The starting design is a 77-residue minibinder whose four helices lie against a SAM-dependent methyltransferase from Halobacillus.

Target sequence: MAQVYDLLMEDAPYGKWVEFTKKMVHRFKPDAHTMLDVGCGTGEITHRLQQEGFQMTGIDLSSDMLTVAQQKDPRSNIKWMHQDMTALEGLKGYDCVISYCDVFNYLMEDHQVQRAFDNIYHSLDTGGLFMFDVHSLDHIQEDLSGATFAEVRDDLSYIWFCDQGEKLNSVVHDLTFFVQNGKNFQRFDEVHEQRGYERKVLECWLNQTGFELLGLYSDFSEKPSSDGERWLFICRK

Starting binder sequence: DQREELRELLAELLQASPEERERALRRFRDLAAELDGRSFSDDDDPRRRRRRRRNARRELASLLERSSSRFARFLVQ

Binder helices 1 and 2 cover target strands bearing I159, F161 and F178. Helix 3 runs past the target's F149 and W160 toward its loop around T42, and helix 4 meets target Y5, F188 and E190. All structures and effects on binding described here come from computation rather than measurement.

Each variant is made from, and compared with, the best design so far, called the reference.

## Variant 1: R38K

Is the R38K variant predicted to be a stronger binder than the starting design?

Result: No, weaker. In a binder loop, R38 only grazes target G146, whereas lysine rests against target A147 and hydrogen-bonds to the E142 backbone. Elsewhere, binder R57 loses its packing against target E151. The local gains leave the decline unexplained.

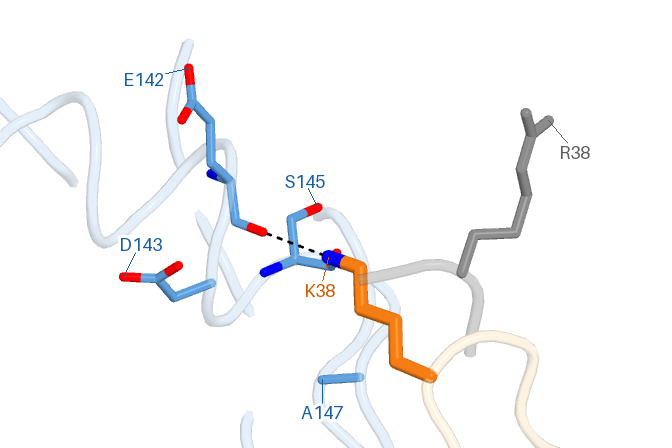
R38K beside target E142, S145 and A147, with the old binder overlaid on the new pose, the old side chain gray, the new one orange and target residues blue. Dashes in these pictures mark polar contacts in a single prediction; a bond that most other predictions lack is treated as absent in the text.

## Variant 2: R3H and F71K

How do R3H and F71K look for binding?

Result: Poor; predicted binding deteriorates sharply. Binder R3 in helix 1 forms salt bridges with target D163 and D174, while F71 in helix 4 nestles among target L156, F177, V179 and F188. The variant cannot be placed reliably. Losing charge beside acids or adding it among hydrophobic groups could each be responsible.

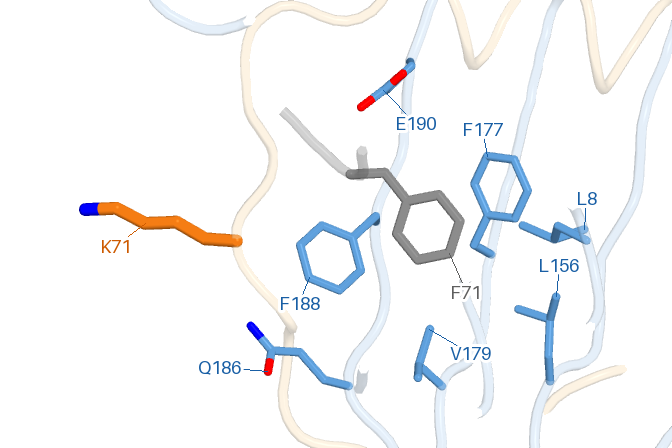
F71K overlaid on the earlier pose, near target L156, F177, V179 and F188.

## Variant 3: R3A and S39N

With R3A and S39N, would the binder be expected to hold the target more firmly?

Result: No, far less firmly. The modelled placement is too uncertain to give new contacts. Binder loop residue S39 has no consistent partner to lose, whereas alanine cannot keep R3's salt bridges. That makes R3A the likelier cause, though neither mutation is tested alone.

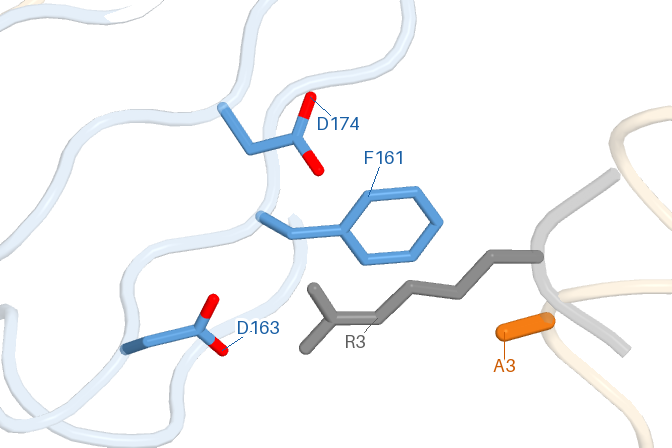
R3A overlaid on the earlier pose, near target F161, D163 and D174.

## Variant 4: R57I

Does R57I reduce predicted binding?

Result: Yes, greatly. From binder helix 3, R57 forms salt bridges with target D11 and E151. Isoleucine, short and uncharged, only brushes target L8, E151, R153 and Y158. This acidic patch appears to favor a long, positive side chain.

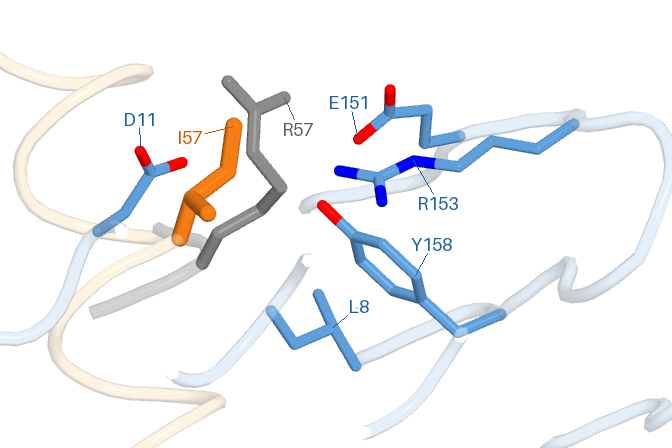
R57I with target D11, E151, R153 and Y158.

## Variant 5: F28L and A61P

Do you think F28L with A61P leaves the target more firmly bound?

Result: No, much less firmly in the prediction. Binder F28 in helix 2 lies against target A150, V152 and I159, but leucine finds no lasting contact. In helix 3, binder position 61 moves from target M9 to A12, and the pose shifts. Both lost aromatic bulk and a helix strained by proline could contribute.

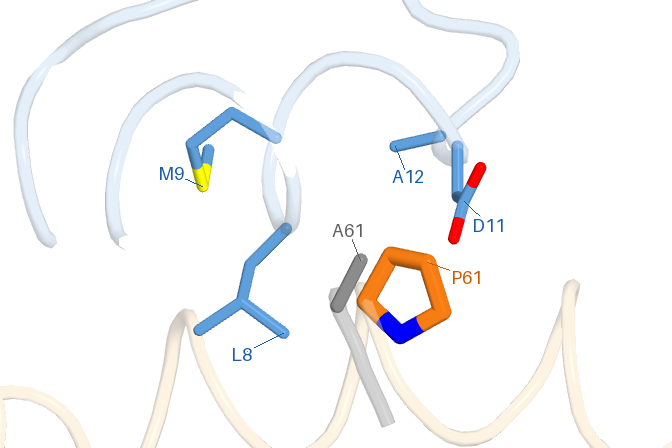
A61P with target L8, M9, D11 and A12.

## Variant 6: L14Y

Is the L14Y variant a stronger predicted binder than the reference?

Result: No, weaker. Binder L14 in helix 1 touches target F178 and F185. Tyrosine keeps both and adds hydrogen bonds to target S157 and the R153 backbone, while binder L10 loses target V152. The larger ring may disturb neighboring packing more than its hydrogen bonds repay.

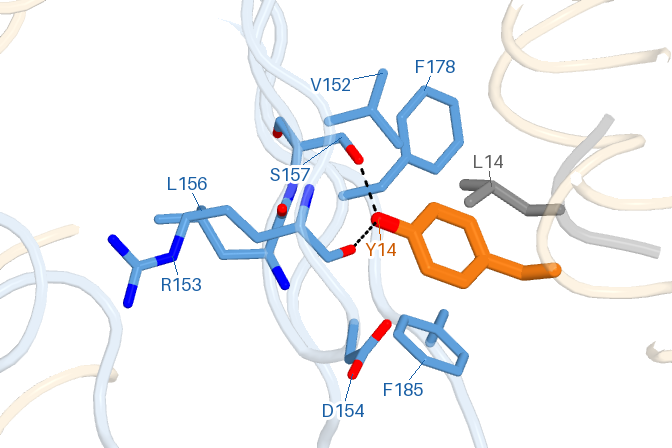
L14Y with target R153, S157, F178 and F185.

## Variant 7: E65S

How does E65S look for binding?

Result: Unremarkable, with predicted binding about the same, so the reference stays. Binder E65 in helix 3 hydrogen-bonds to target Y5, T42 and G43. Serine makes only a backbone-to-backbone bond with target T42, suggesting that the glutamate's bonds bring little net benefit.

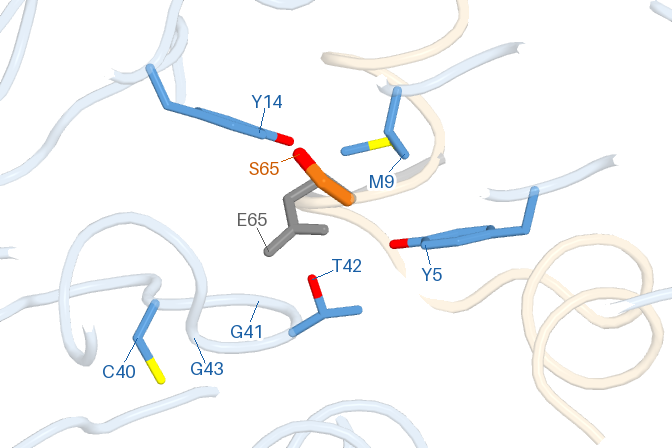
E65S with target Y5, T42 and G43.

## Variant 8: D36L and E65N

Would D36L and E65N give the binder a firmer hold?

Result: No, the computed hold is about as firm as before, and neither is kept. At binder loop position 36, leucine still touches target T148 but gives up aspartate's hydrogen bond to its backbone. Binder N65 bonds to target T42 while losing Y5 and G43. Both positions seem tolerant.

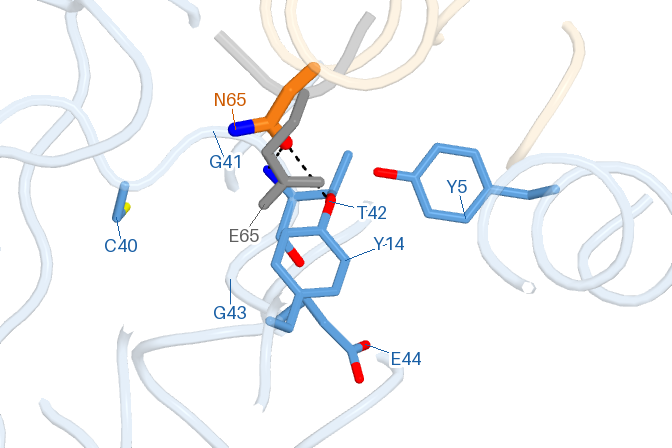
E65N with target Y5, T42 and G43.

## Variant 9: L14M

Is L14M expected to reduce binding?

Result: Yes, it is. Methionine retains leucine's contacts with target F178 and F185 and reaches D155, L156 and S157. However, binder R7 loses target I159, and binder L10 loses target V152 and S157. As with tyrosine, a longer side chain may unsettle helix 1.

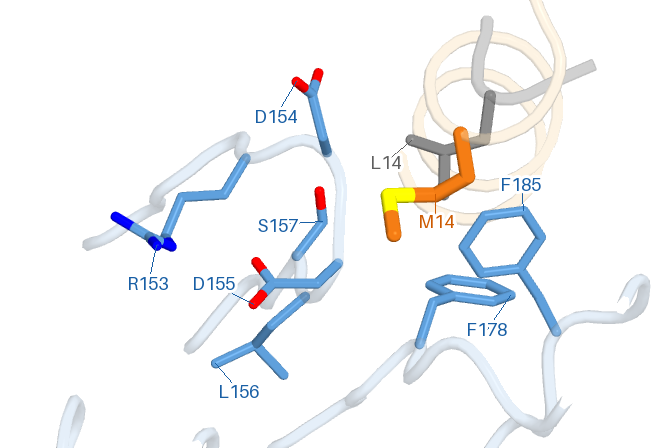
L14M with target D155, L156, S157, F178 and F185.

## Variant 10: R70P and F71V

Would you expect R70P with F71V to leave the target more firmly bound?

Result: Yes, predicted binding is firmer, and this variant becomes the reference. At the start of binder helix 4, P70 rests against target E190, replacing R70's backbone hydrogen bond. Binder V71 gives up phenylalanine's contacts with target L156 and V179 but keeps F177, F188 and the backbone bond to E190. Proline often suits a helix's first turn and may steady this one, although the two mutations' contributions cannot be separated here.

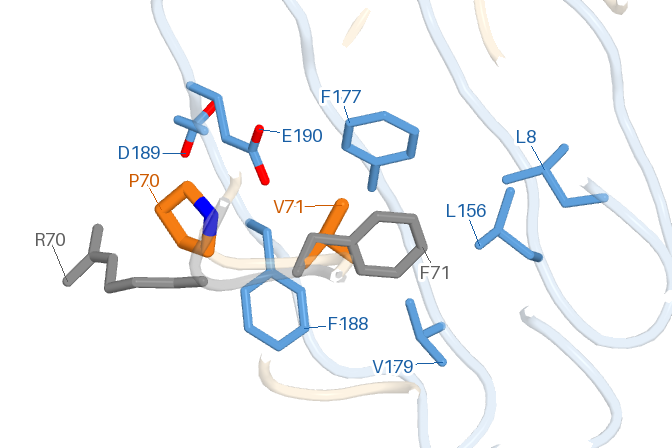
R70P and F71V with target F177, V179, F188 and E190.

## Variant 11: R38K

Added to P70 and V71, does R38K make a stronger predicted binder?

Result: Yes, stronger, and it joins the reference. Binder R38 now touches target A147; lysine preserves that and hydrogen-bonds to the backbones of target E142 and S145. Binder R57 also regains its packing against target E151. The S145 bond is absent in variant 1, where the same mutation is unfavorable, so lysine's value may depend on how the rest of the binder positions this loop.

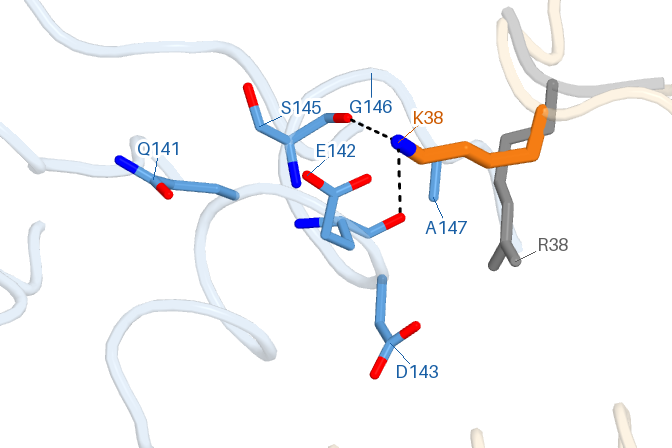
R38K with target E142, S145 and A147.

## Variant 12: A32V and R73V

How does binding look with A32V and R73V?

Result: Essentially unchanged in the prediction, so neither carries forward. In binder helix 2, V32 settles against target A150, which alanine only skims. In helix 4, V73 still touches target D64 but lacks arginine's salt bridge. That bridge may be dispensable, or the two effects may cancel.

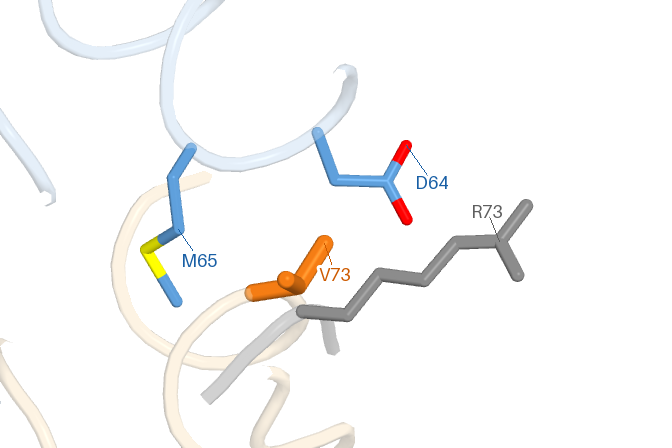
R73V with target D64 and M65.

## Variant 13: R52F

Would a binder carrying R52F be expected to hold on more firmly?

Result: No, less firmly. Either side chain at this helix 3 position lies against target F149, so the ring gains no new partner. Meanwhile, binder K38 loses its bond to target S145, and binder R53 loses contact with target E151. These indirect losses may account for the decline.

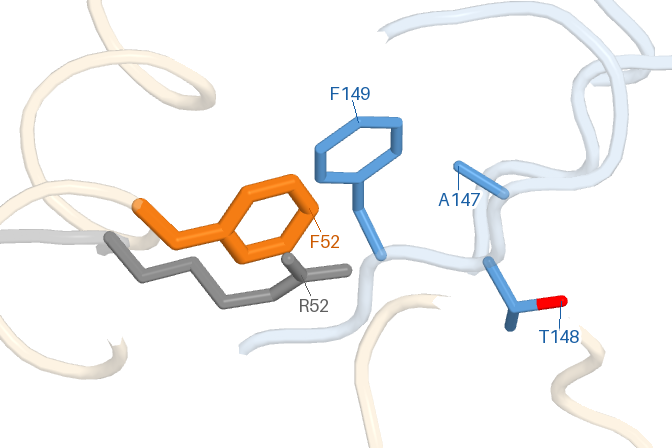
R52F with target A147, T148 and F149.

## Variant 14: A61P

Does A61P alone reduce predicted binding?

Result: Yes, it does. Proline touches target M9 as alanine does, but binder R53 loses target E151, and binder E65 loses its bond to the target's T42 backbone. Despite new contacts elsewhere along helix 3, proline probably distorts it, since it lacks the amide hydrogen that a helix interior needs.

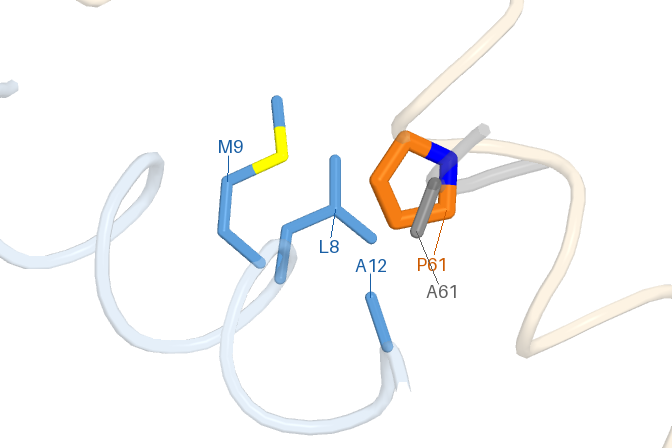
A61P with target L8, M9 and A12.

## Variant 15: R52F and E65A

What is your guess for R52F with E65A: is the target held more firmly?

Result: No, the modelled hold is weaker. Binder F52 keeps arginine's contact with target F149, while A65 loses glutamate's hydrogen bonds to target Y5 and T42. Binder R53 and R57 both lose packing against target E151. Since R52F is unfavorable alone, the decline cannot be pinned on E65A.

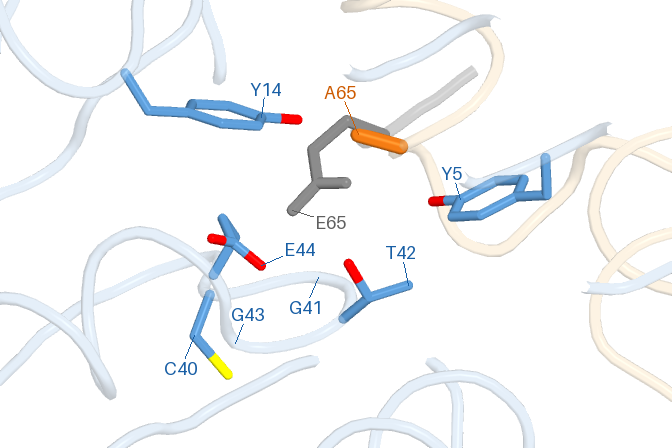
E65A with target Y5, Y14, G41 and T42.

## Variant 16: A56G

Is the A56G variant predicted to bind more strongly than the reference?

Result: No, far more weakly. The methyl group of binder A56 in helix 3 sits against target F149. Glycine scarcely reaches that ring, and binder R52 loses contact with it too. A packing gap and a more flexible helix are both plausible causes.

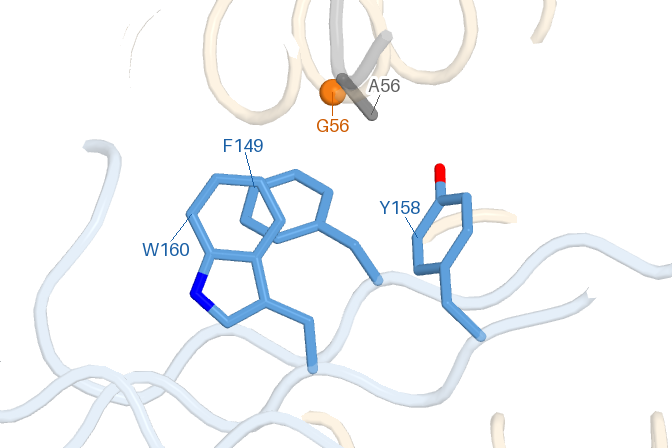
A56G with target F149, Y158 and W160.

## Variant 17: P70K

How does P70K look for binding?

Result: Poor; predicted binding deteriorates. Binder K70 trades proline's packing against target E190 for a backbone hydrogen bond like that of the original arginine. With binder V71 unchanged, this suggests that proline itself is useful at the start of helix 4.

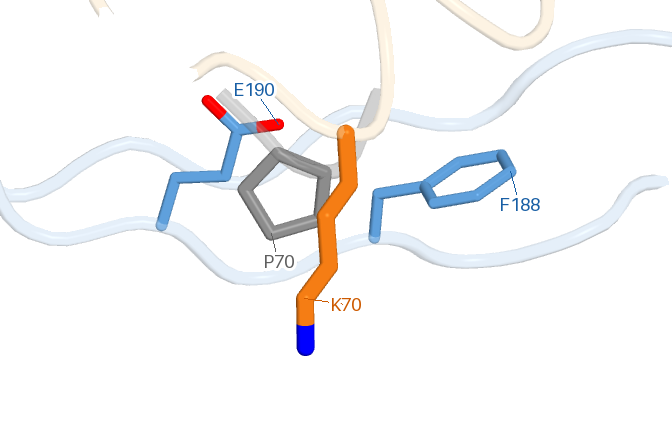
P70K with target F188 and E190.

## What this target wants

The best design overall is variant 11, which carries R38K, R70P and F71V. It is predicted to bind far better than the starting design, with a confidently modelled interface.

Final binder sequence: DQREELRELLAELLQASPEERERALRRFRDLAAELDGKSFSDDDDPRRRRRRRRNARRELASLLERSSSPVARFLVQ

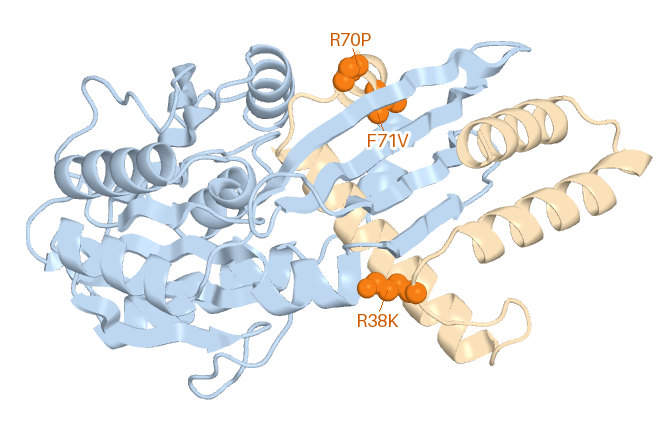
The whole final complex, with the target pale blue, the binder pale orange and the side chains changed by R38K, R70P and F71V as orange spheres.

The predictions favor hydrophobic side chains over the target's strands, flanked by positive charges at its acidic patches. Binder L6, L10, L14 and F28 cover the surface around target I159 and F178, with leucine preferred over tyrosine or methionine at 14. Binder A56 fits against target F149, and binder L60 against Y158, W160 and F177. Arginine is favored at binder position 57, beside target D11 and E151, and probably at 3, beside target D163 and D174.

Helix 4 is predicted to do best beginning with P70 and V71, near target F188 and E190. With that pair present, lysine is favored at binder position 38, where it bonds to the target's backbone. Binder position 65 accepts smaller polar residues, and 32, 36 and 73 appear tolerant in the combinations tried.

The predictions argue against proline at 61, glycine at 56 and phenylalanine at 52 in binder helix 3. Less certainly, because these changes come paired with others, they also discourage shrinking binder F28 or placing a charge at binder position 71.